# Fitting a nanobody to a phage tail assembly chaperone

The surface this nanobody covers is formed mostly by helices of the target, a phage tail assembly chaperone from Comamonadaceae, together with neighboring loops. It mixes nonpolar patches with polar and charged side chains.

Target sequence: MAKLTLTAKPTFTVTVQIPVLGGGTEPVRFTFKAKRRSEFSDWLKELTENPGGRKDEEIVQEIASGWELEEAFNEKNIAELNELYPGASRAIVAAYINEYTGAKAGN

Starting nanobody: DVQLVESGGGLVQPGGSLRLSCAASESSLEFYLMAWYRQGPGEQRELVAVIWNPRYINYADSVKGRFTISRDNAKNMVYLLMSNLRPEDTAVYYCNRIFSDPWGQGTQVTVSS

Folding the sequences together gives this model.
């Protein structure tokens, strides 16, 4: 088993549960960009200070670089995902925040 | 389309308290980073407080120690408890899910001597 090092990997993967119409979720594996903790904090601050300042697709591309879908990972296809699965981008962003906070949104 | 409804505003004396509520009628707030904003007369809308969970909360410097943001996912509610209110806290207060959702009507808070 490899020992932990101070050389960070540029990405990590998380299975995101994408809400589907009619109830339930479908798992999709995403490749996320590894931000340093300070960079994550800056990203989140900018997101919260400028709500609606950019498209959901752009927000997803700030934190992710790939997915396990057959279609190419790009702005057009992310927009199509959101059209077919309302709440997809929100689930993706929530999964990312969970990795840095160690917990879901909650009480 | 989700509608967020702010309530709980009113007229209060300096030093007083109010609790604002934010409800969603058609969607769960559970998966959202939630925030309160305010807009005073002739001013731009500014961030007041952000909550992900009890261990991840941020406040604007102007309200630290006086305001408390909280959420209750079981009731699908987000709250802003405002204490020791000052005239400069007078504003329309809005909640938002951060993404591209439209702003609600807000709730007016007026702090007047």
């Amino acid at each position: 088993m490899a020992k932990l090092t101070l050389t960070a990997k540029p990405t990590f993967t998380v299975t995101v549960q994408i809400p589907v119409l009619g109830g339930g979720t479908e798992p999709v594996r995403f490749t996320f960009k590894a931000k340093r903790r300070s960079e994550f904090s800056d990203w989140l601050k900018e997101l919260t200070e400028n709500p609606g300042g950019r498209k959901d697709e752009e927000i997803v591309q700030e934190i992710a670089s790939g997915w396990e879908l057959e279609e190419a990972f790009n702005e057009k296809n992310i927009a199509e995902l959101n059209e077919l699965y309302p709440g997809a981008s929100r689930a993706i962003v929530a999964a990312y925040i969970n990795e840095y906070t160690g917990a879901k949104a909650g009480n | 389309d989700v509608q967020l409804v702010e309530s709980g505003g009113g007229l209060v004396q300096p030093g007083g308290s109010l609790r604002l509520s934010c409800a969603a009628s058609e969607s769960s707030l559970e998966f959202y980073l939630m925030a309160w904003y305010r807009q005073g007369p002739g001013e731009q809308r500014e961030l007041v407080a952000v909550i992900w969970n009890p261990r991840y909360i941020n406040y604007a410097d102007s309200v630290k120690g006086r305001f408390t943001i909280s959420r209750d996912n079981a009731k699908n509610m987000v709250y802003l408890l405002m204490s020791n209110l000052r005239p400069e806290d007078t504003a329309v207060y809005y909640c938002n899910r951060i993404f591209s959702d439209p702003w609600g009507q807000g709730t007016q808070v007026t702090v007047s001597s």

All structures and binding effects here are computed rather than measured, and they may be mistaken. Numbering is sequential along each chain and follows no antibody scheme. Mutations are always in the nanobody, whose binding loops are CDR1, CDR2 and CDR3. Each candidate is made from, and compared with, the best design so far.

## 1. What comes of N to T at position 53 and D to E at position 101?

N53, in CDR2, hydrogen-bonds to the backbone of target K104 and rests on G106. D101, in CDR3, forms a salt bridge with target R90. The candidate ranks far worse, with no reliable placement on the target. Both mutations keep polarity but alter reach, which may matter for such directional bonds.

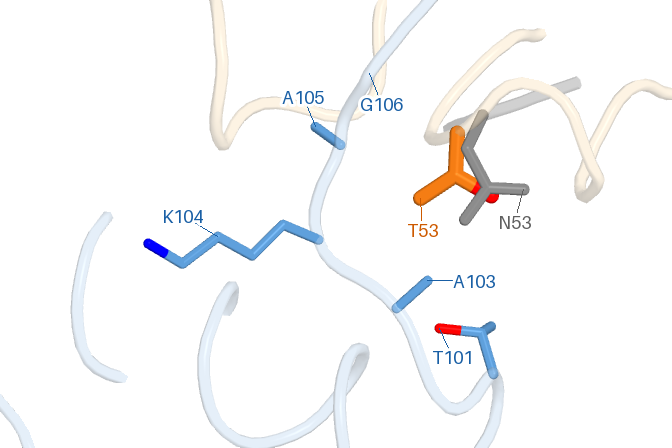
N to T at position 53, overlaid on the earlier pose near target K104 and G106, with the old side chain gray, the new orange and target residues blue. Dashes in these pictures mark polar contacts in a single prediction; the text counts only contacts that most of the models share.

## 2. What about L to I at position 33 and N to D at position 53?

L33, in CDR1, lies against target L44 and T48, while N53 bonds to the target backbone. This candidate also ranks far worse and yields no trustworthy pose. Isoleucine branches closer to the backbone and aspartate lacks asparagine's hydrogen-bond donor, so either could be responsible.

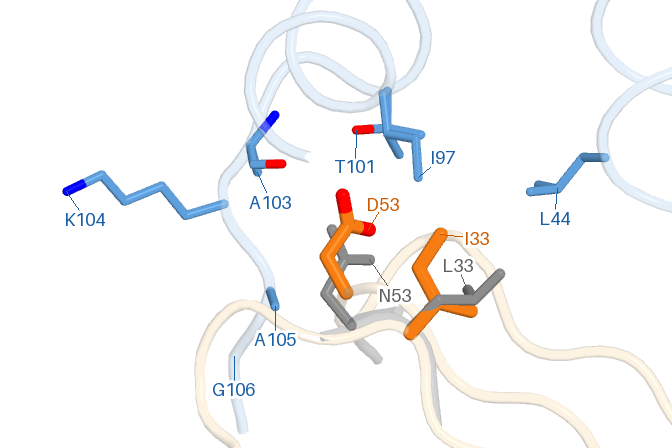
L to I at position 33 and N to D at position 53, overlaid on the earlier pose near target L44 and K104.

## 3. How do Y to Q at position 56 and R to Y at position 97 fare?

Y56, in CDR2, touches target L44 and T101. R97, in CDR3, sits near the like-charged target R90. The modelled interaction gets weaker. Y97 lies against R90, but Q56 keeps only T101, and the nanobody's L33 and W52 lose contacts. Those losses may outweigh any relief from charge repulsion.

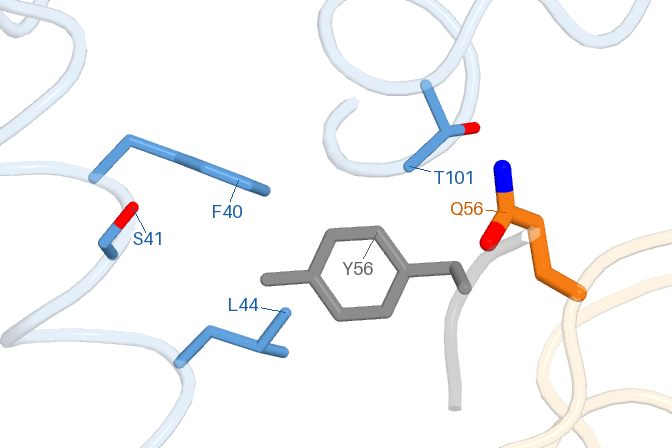
Y to Q at position 56, near target L44 and T101.

## 4. What follows from V to L at position 50, W to L at 52, N to L at 53 and Y to V at 56?

In CDR2, V50 touches target T48, and W52 spans target A94, I97, T101, K104 and A105 while making several hydrogen bonds. N53 and Y56 hold their original contacts. The candidate ranks far worse, and its position is uncertain. Removing two rings and a polar side chain together probably reshapes too much of the loop's surface.

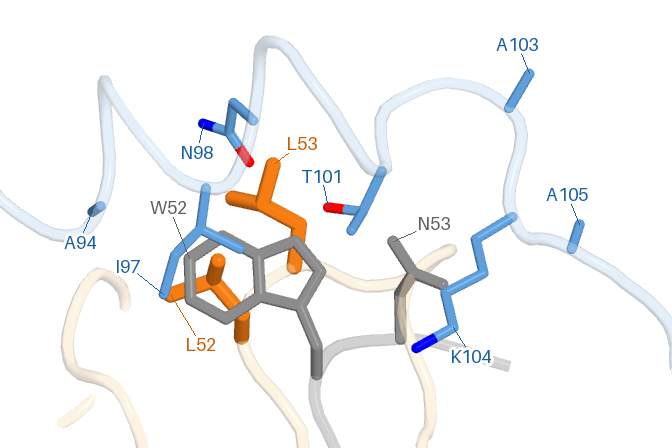
W to L at position 52 and N to L at position 53, near target I97, T101 and K104.

## 5. What do P to R at position 54, Y to P at 56 and F to Y at 99 do?

P54 touches target N107, Y56 touches L44 and T101, and F99, in CDR3, nestles among target I59, R90 and V93. The mutations are predicted to destabilize the complex. Y99 adds target L47, D56 and a hydrogen bond to the R90 backbone, but neither R54 nor P56 holds a lasting contact. The CDR2 losses plausibly dominate.

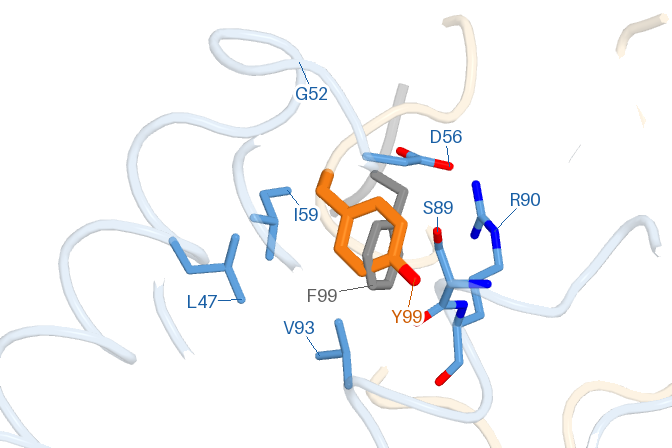
F to Y at position 99, among target L47, D56, I59, R90 and V93.

## 6. How about I to A at position 98, F to W at 99 and S to D at 100?

In CDR3, I98 touches target L47 and T48, F99 occupies its mostly nonpolar site, and S100 hydrogen-bonds to target D56. The modelled interaction gets stronger, and all three mutations carry forward.

W99 keeps the old contacts, adds target L47, and hydrogen-bonds to D56 and, backbone to backbone, to G52. A98 retains T48 and bonds to R90 through its backbone, while the nanobody's F31 gains contacts. A smaller neighbor may make room for tryptophan, offsetting D100's unfavorable closeness to target D56.

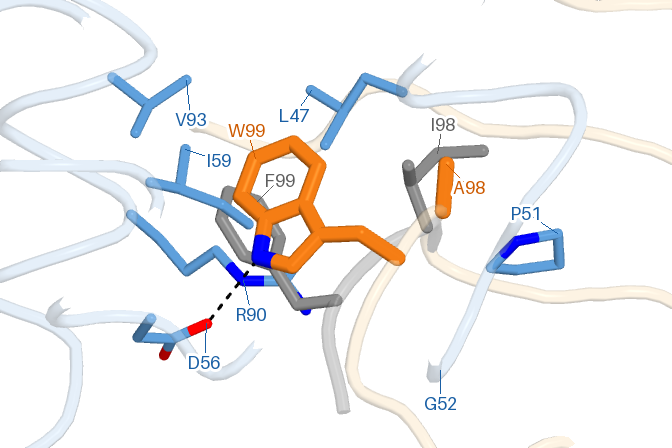
F to W at position 99 and I to A at position 98, near target L47, D56, I59 and R90.

## 7. What happens with S to N at position 28, F to L at 31 and D to T at 101?

In CDR1, S28 has no regular partner and F31 touches target P19, R90, A91 and A94. D101 pairs with target R90. The ranking is essentially unchanged, so the mutations are not kept. N28 stays free, L31 touches only A91, and T101 meets target G52. The nanobody's D100 takes over the salt bridge, perhaps compensating.

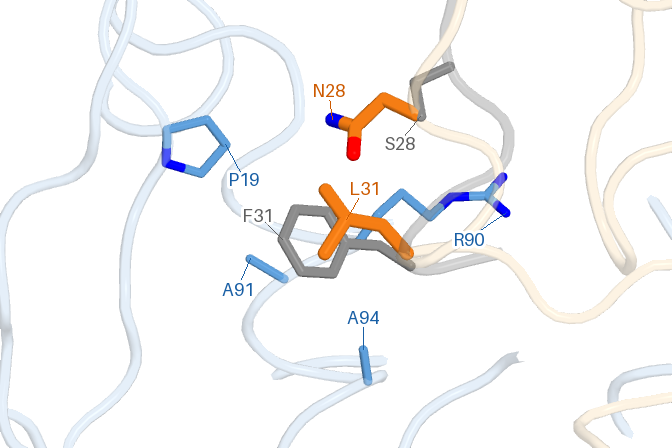
F to L at position 31 and S to N at position 28, near target P19, R90, A91 and A94.

## 8. What of F to W at position 31, N to D at 53, Y to A at 56 and D to R at 101?

F31 covers its patch around target A91, N53 bonds to the K104 backbone, Y56 touches L44 and T101, and D101 pairs with R90. The candidate ranks far worse, without a dependable pose. A positive charge near target R90 and the missing ring at 56 are both plausible causes, among others.

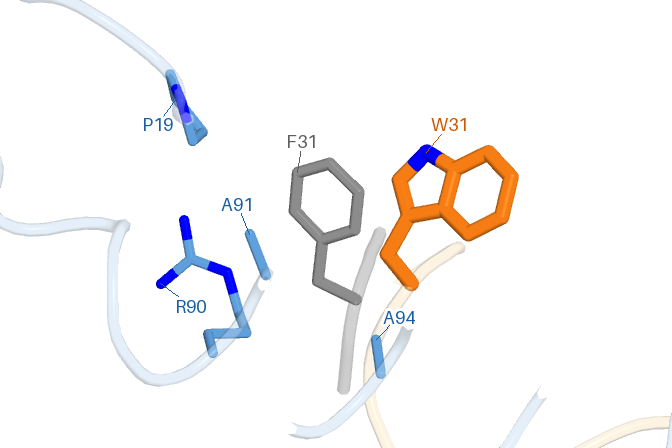
F to W at position 31, near target P19, R90, A91 and A94.

## 9. Where do L to F at position 33, P to I at 54 and Y to N at 56 lead?

L33 touches target L44 and T48, P54 meets N107, and Y56 lies on L44 and T101. The ranking is far worse, and the nanobody cannot be placed reliably. Altering both contacts with target L44 may be costly, though no mutation is isolated.

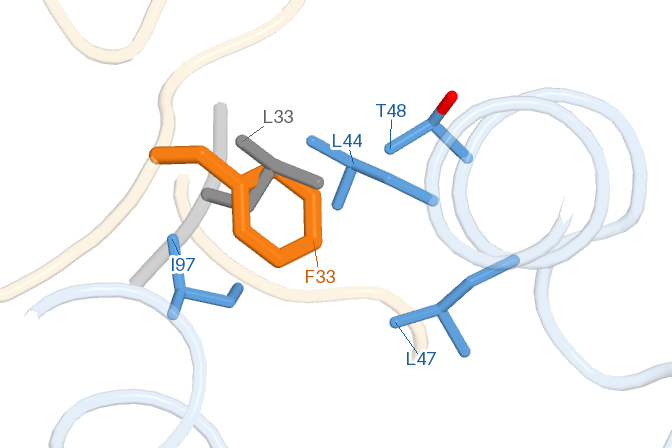
L to F at position 33, near target L44, T48 and I97.

## 10. What results from S to N at position 28, F to L at 31, W to F at 52 and A to P at 98?

S28 is free, and F31 covers the patch around target A91. W52 stretches from target A94 to G106, while A98 touches T48 and bonds to R90. The mutations are predicted to stabilize the complex, and all four are kept.

The pose shifts. F52 sits on target A94, I97 and N98, P98 preserves alanine's contacts, and N28 and L31 have no steady partners. Several contacts with the target's tail vanish, including N53's hydrogen bond. Since the CDR1 mutations also appeared in the neutral candidate 7, a better fit of F52 or stiffening by proline seems the likelier explanation.

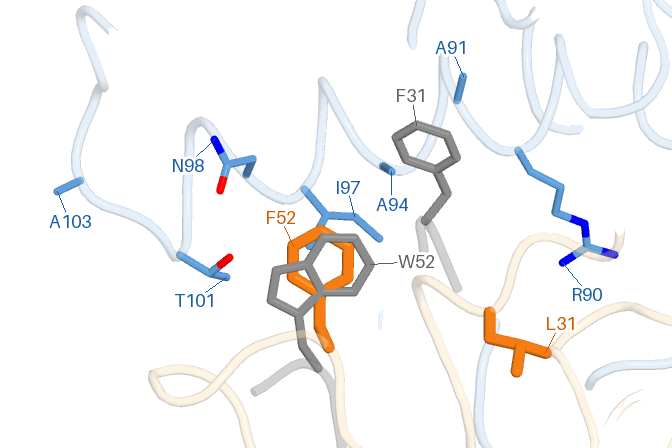
W to F at position 52 and F to L at position 31, near target A91, A94, I97 and N98.

## 11. How do L to Y at position 33, R to K at 55 and Y to F at 56 compare?

L33 now touches target T48, R55 in CDR2 grazes T101, G102 and A103, and Y56 lies on L44 and T101. The modelled interaction gets much weaker. F56 keeps tyrosine's contacts and K55 has none, while Y33 moves onto target V93 and I97. The pose shifts and F52 leaves target A94, suggesting that the ring at 33 displaces its neighbors.

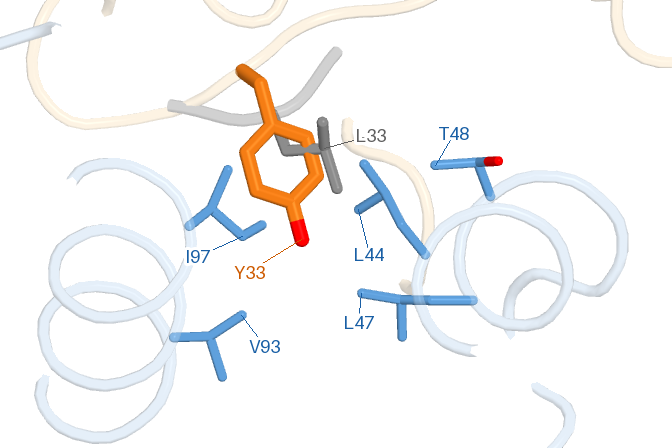
L to Y at position 33, near target T48, V93 and I97.

## 12. What is the effect of L to F at position 29 and N to K at position 58?

Neither L29, in CDR1, nor N58, in CDR2, consistently touches the target. The candidate ranks better and becomes the best design so far. The new side chains also lack steady contacts, so any effect is probably indirect. Elsewhere, N28, L31 and L33 gain contacts with target P19, A91 and I97, while Y32 and R97 each lose one.

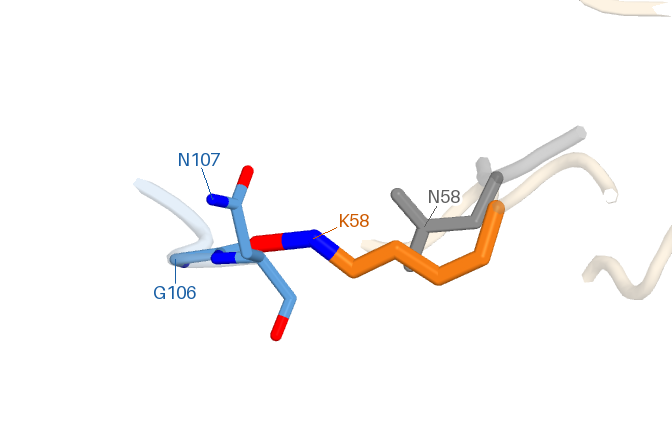
N to K at position 58, shown with target G106 and N107.

## 13. What comes of Y to W at position 56 and P to E at position 98?

Y56 touches target L44 and T101. P98 rests on target T48, with its backbone bonded to R90. The pair is predicted to destabilize the complex greatly. W56 keeps both partners, but E98 merely brushes R90 despite its opposite charge. Losing proline's compact fit and the backbone bond may explain the drop.

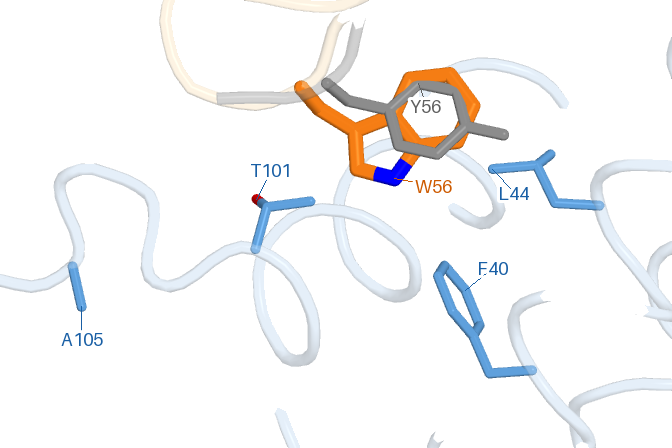
Y to W at position 56, near target F40, L44 and T101.

## 14. What about R to L at position 55, R to S at 97 and D to N at 101?

R55 touches target T101 and A103, R97 remains near R90, and D101 now only skims target G52 and G53. The modelled interaction gets stronger, and all three mutations are adopted. L55 covers target T101, G102 and A103, S97 hydrogen-bonds to R90, and N101 just reaches R90. Exchanging repulsion for a hydrogen bond probably helps, as may leucine's nonpolar fit.

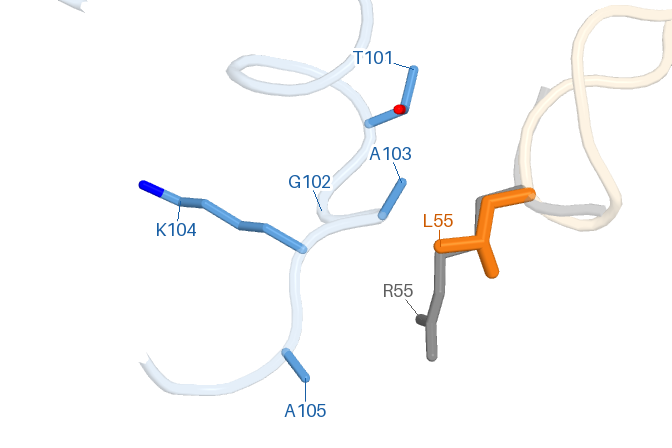
R to L at position 55, beside target T101, G102 and A103.

## 15. How do L to S at position 31, L to F at 33 and S to D at 97 fare?

L31 now covers target R90, A91 and A94, L33 touches T48, and S97 bonds to R90. The candidate ranks far worse. D97 forms a salt bridge with R90 and F33 adds target L44 and I97, but S31 makes only faint contact and P98 loses its backbone bond. The gains apparently fail to offset the disturbed fit around target R90.

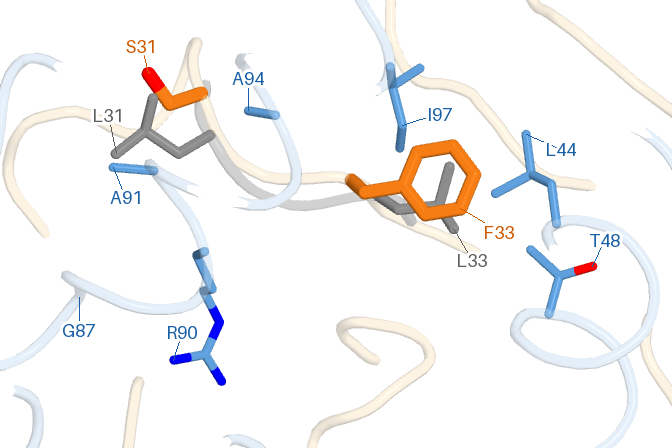
L to S at position 31 and L to F at position 33, near target T48, R90, A94 and I97.

## 16. What follows from L to R at position 31, V to M at 50 and Y to H at 56?

L31 lies on target R90, A91 and A94, V50 on T48, and Y56 on L44 and T101. The modelled interaction gets weaker. R31 trades target R90 for P19, displacing N28's contact, and M50 adds L44. H56 leaves L44 for target F40, I97 and Y100, keeping T101. These contacts do not clearly explain the decline.

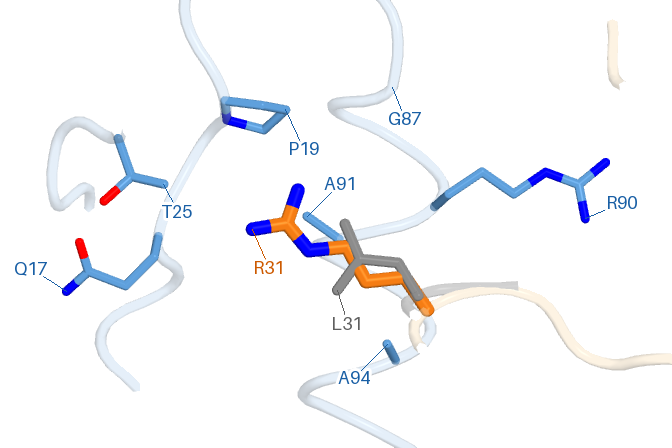
L to R at position 31, near target P19, R90, A91 and A94.

## 17. What do Y to W at position 32 and L to I at position 55 do?

Y32, in CDR1, lies against target R90, and L55 covers T101, G102 and A103. The mutations are predicted to destabilize the complex. W32 keeps R90, but I55 retains only T101. Isoleucine's different branching may suit this loop less well than leucine's.

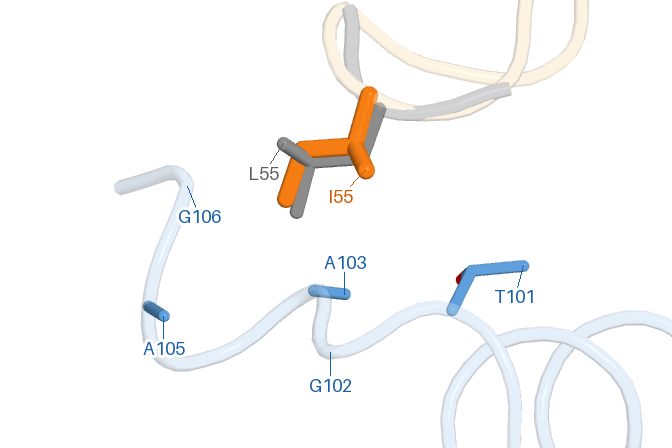
L to I at position 55, beside target T101, G102 and A103.

## 18. What happens with L to R at position 55, S to R at 97 and D to S at 100?

L55 covers target T101 through A103, S97 bonds to R90, and D100 lightly touches target R54, K55 and R90. The candidate ranks worse. S100 hydrogen-bonds to R90, but R55 swings to target N107 and R97 restores the like-charge pairing. Together with candidate 14, this suggests that arginine is unfavorable at one or both positions.

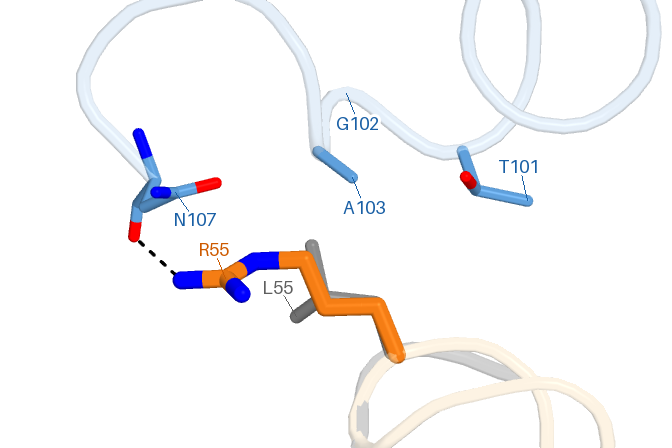
L to R at position 55, near target T101, A103 and N107.

## What does this target want from a binder?

The best design overall is candidate 14, which includes the mutations of candidates 6, 10 and 12. It ranks far better than the start, and its interface is predicted with confidence.

Final nanobody: DVQLVESGGGLVQPGGSLRLSCAASESNFELYLMAWYRQGPGEQRELVAVIFNPLYIKYADSVKGRFTISRDNAKNMVYLLMSNLRPEDTAVYYCNSPWDNPWGQGTQVTVSS

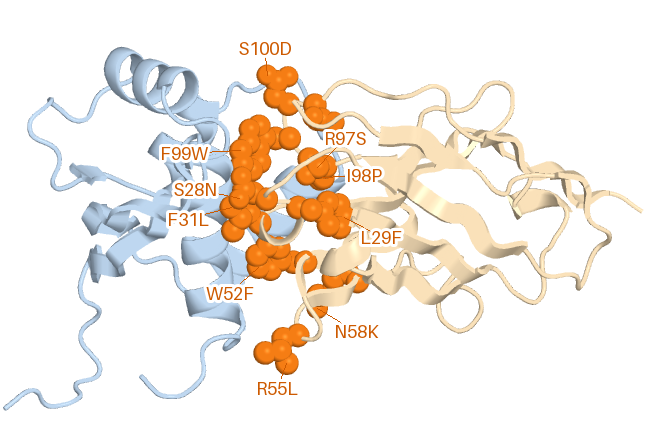
The whole final complex, with the target pale blue, the nanobody pale orange and side chains that differ from the start as orange spheres.

Because mutations came in groups, individual preferences remain inferences. In CDR3, the predictions favor tryptophan at 99, lying among target L47, I59, R90 and V93 and bonding to D56. Beside it they favor a compact residue at 98 and a small, neutral hydrogen-bonding one at 97. Nanobody L31 and Y32 complete the surroundings of target R90.

Along the helices, the predictions favor nonpolar or aromatic side chains: nanobody L33 and V50 on target T48, F52 on A94 and I97, Y56 on L44 and T101, and L55 reaching the adjoining loop. The framework's Y37, L47 and W103, never varied, cover target T48, E49 and P51.

The predictions argue against a ring at 33, glutamate at 98, and arginine at 55 and 97 together. Every candidate that replaces N53 or Y56 also ranks worse, though always with other mutations present. An added salt bridge or extra contacts are not enough for a better predicted complex when the neighboring fit suffers.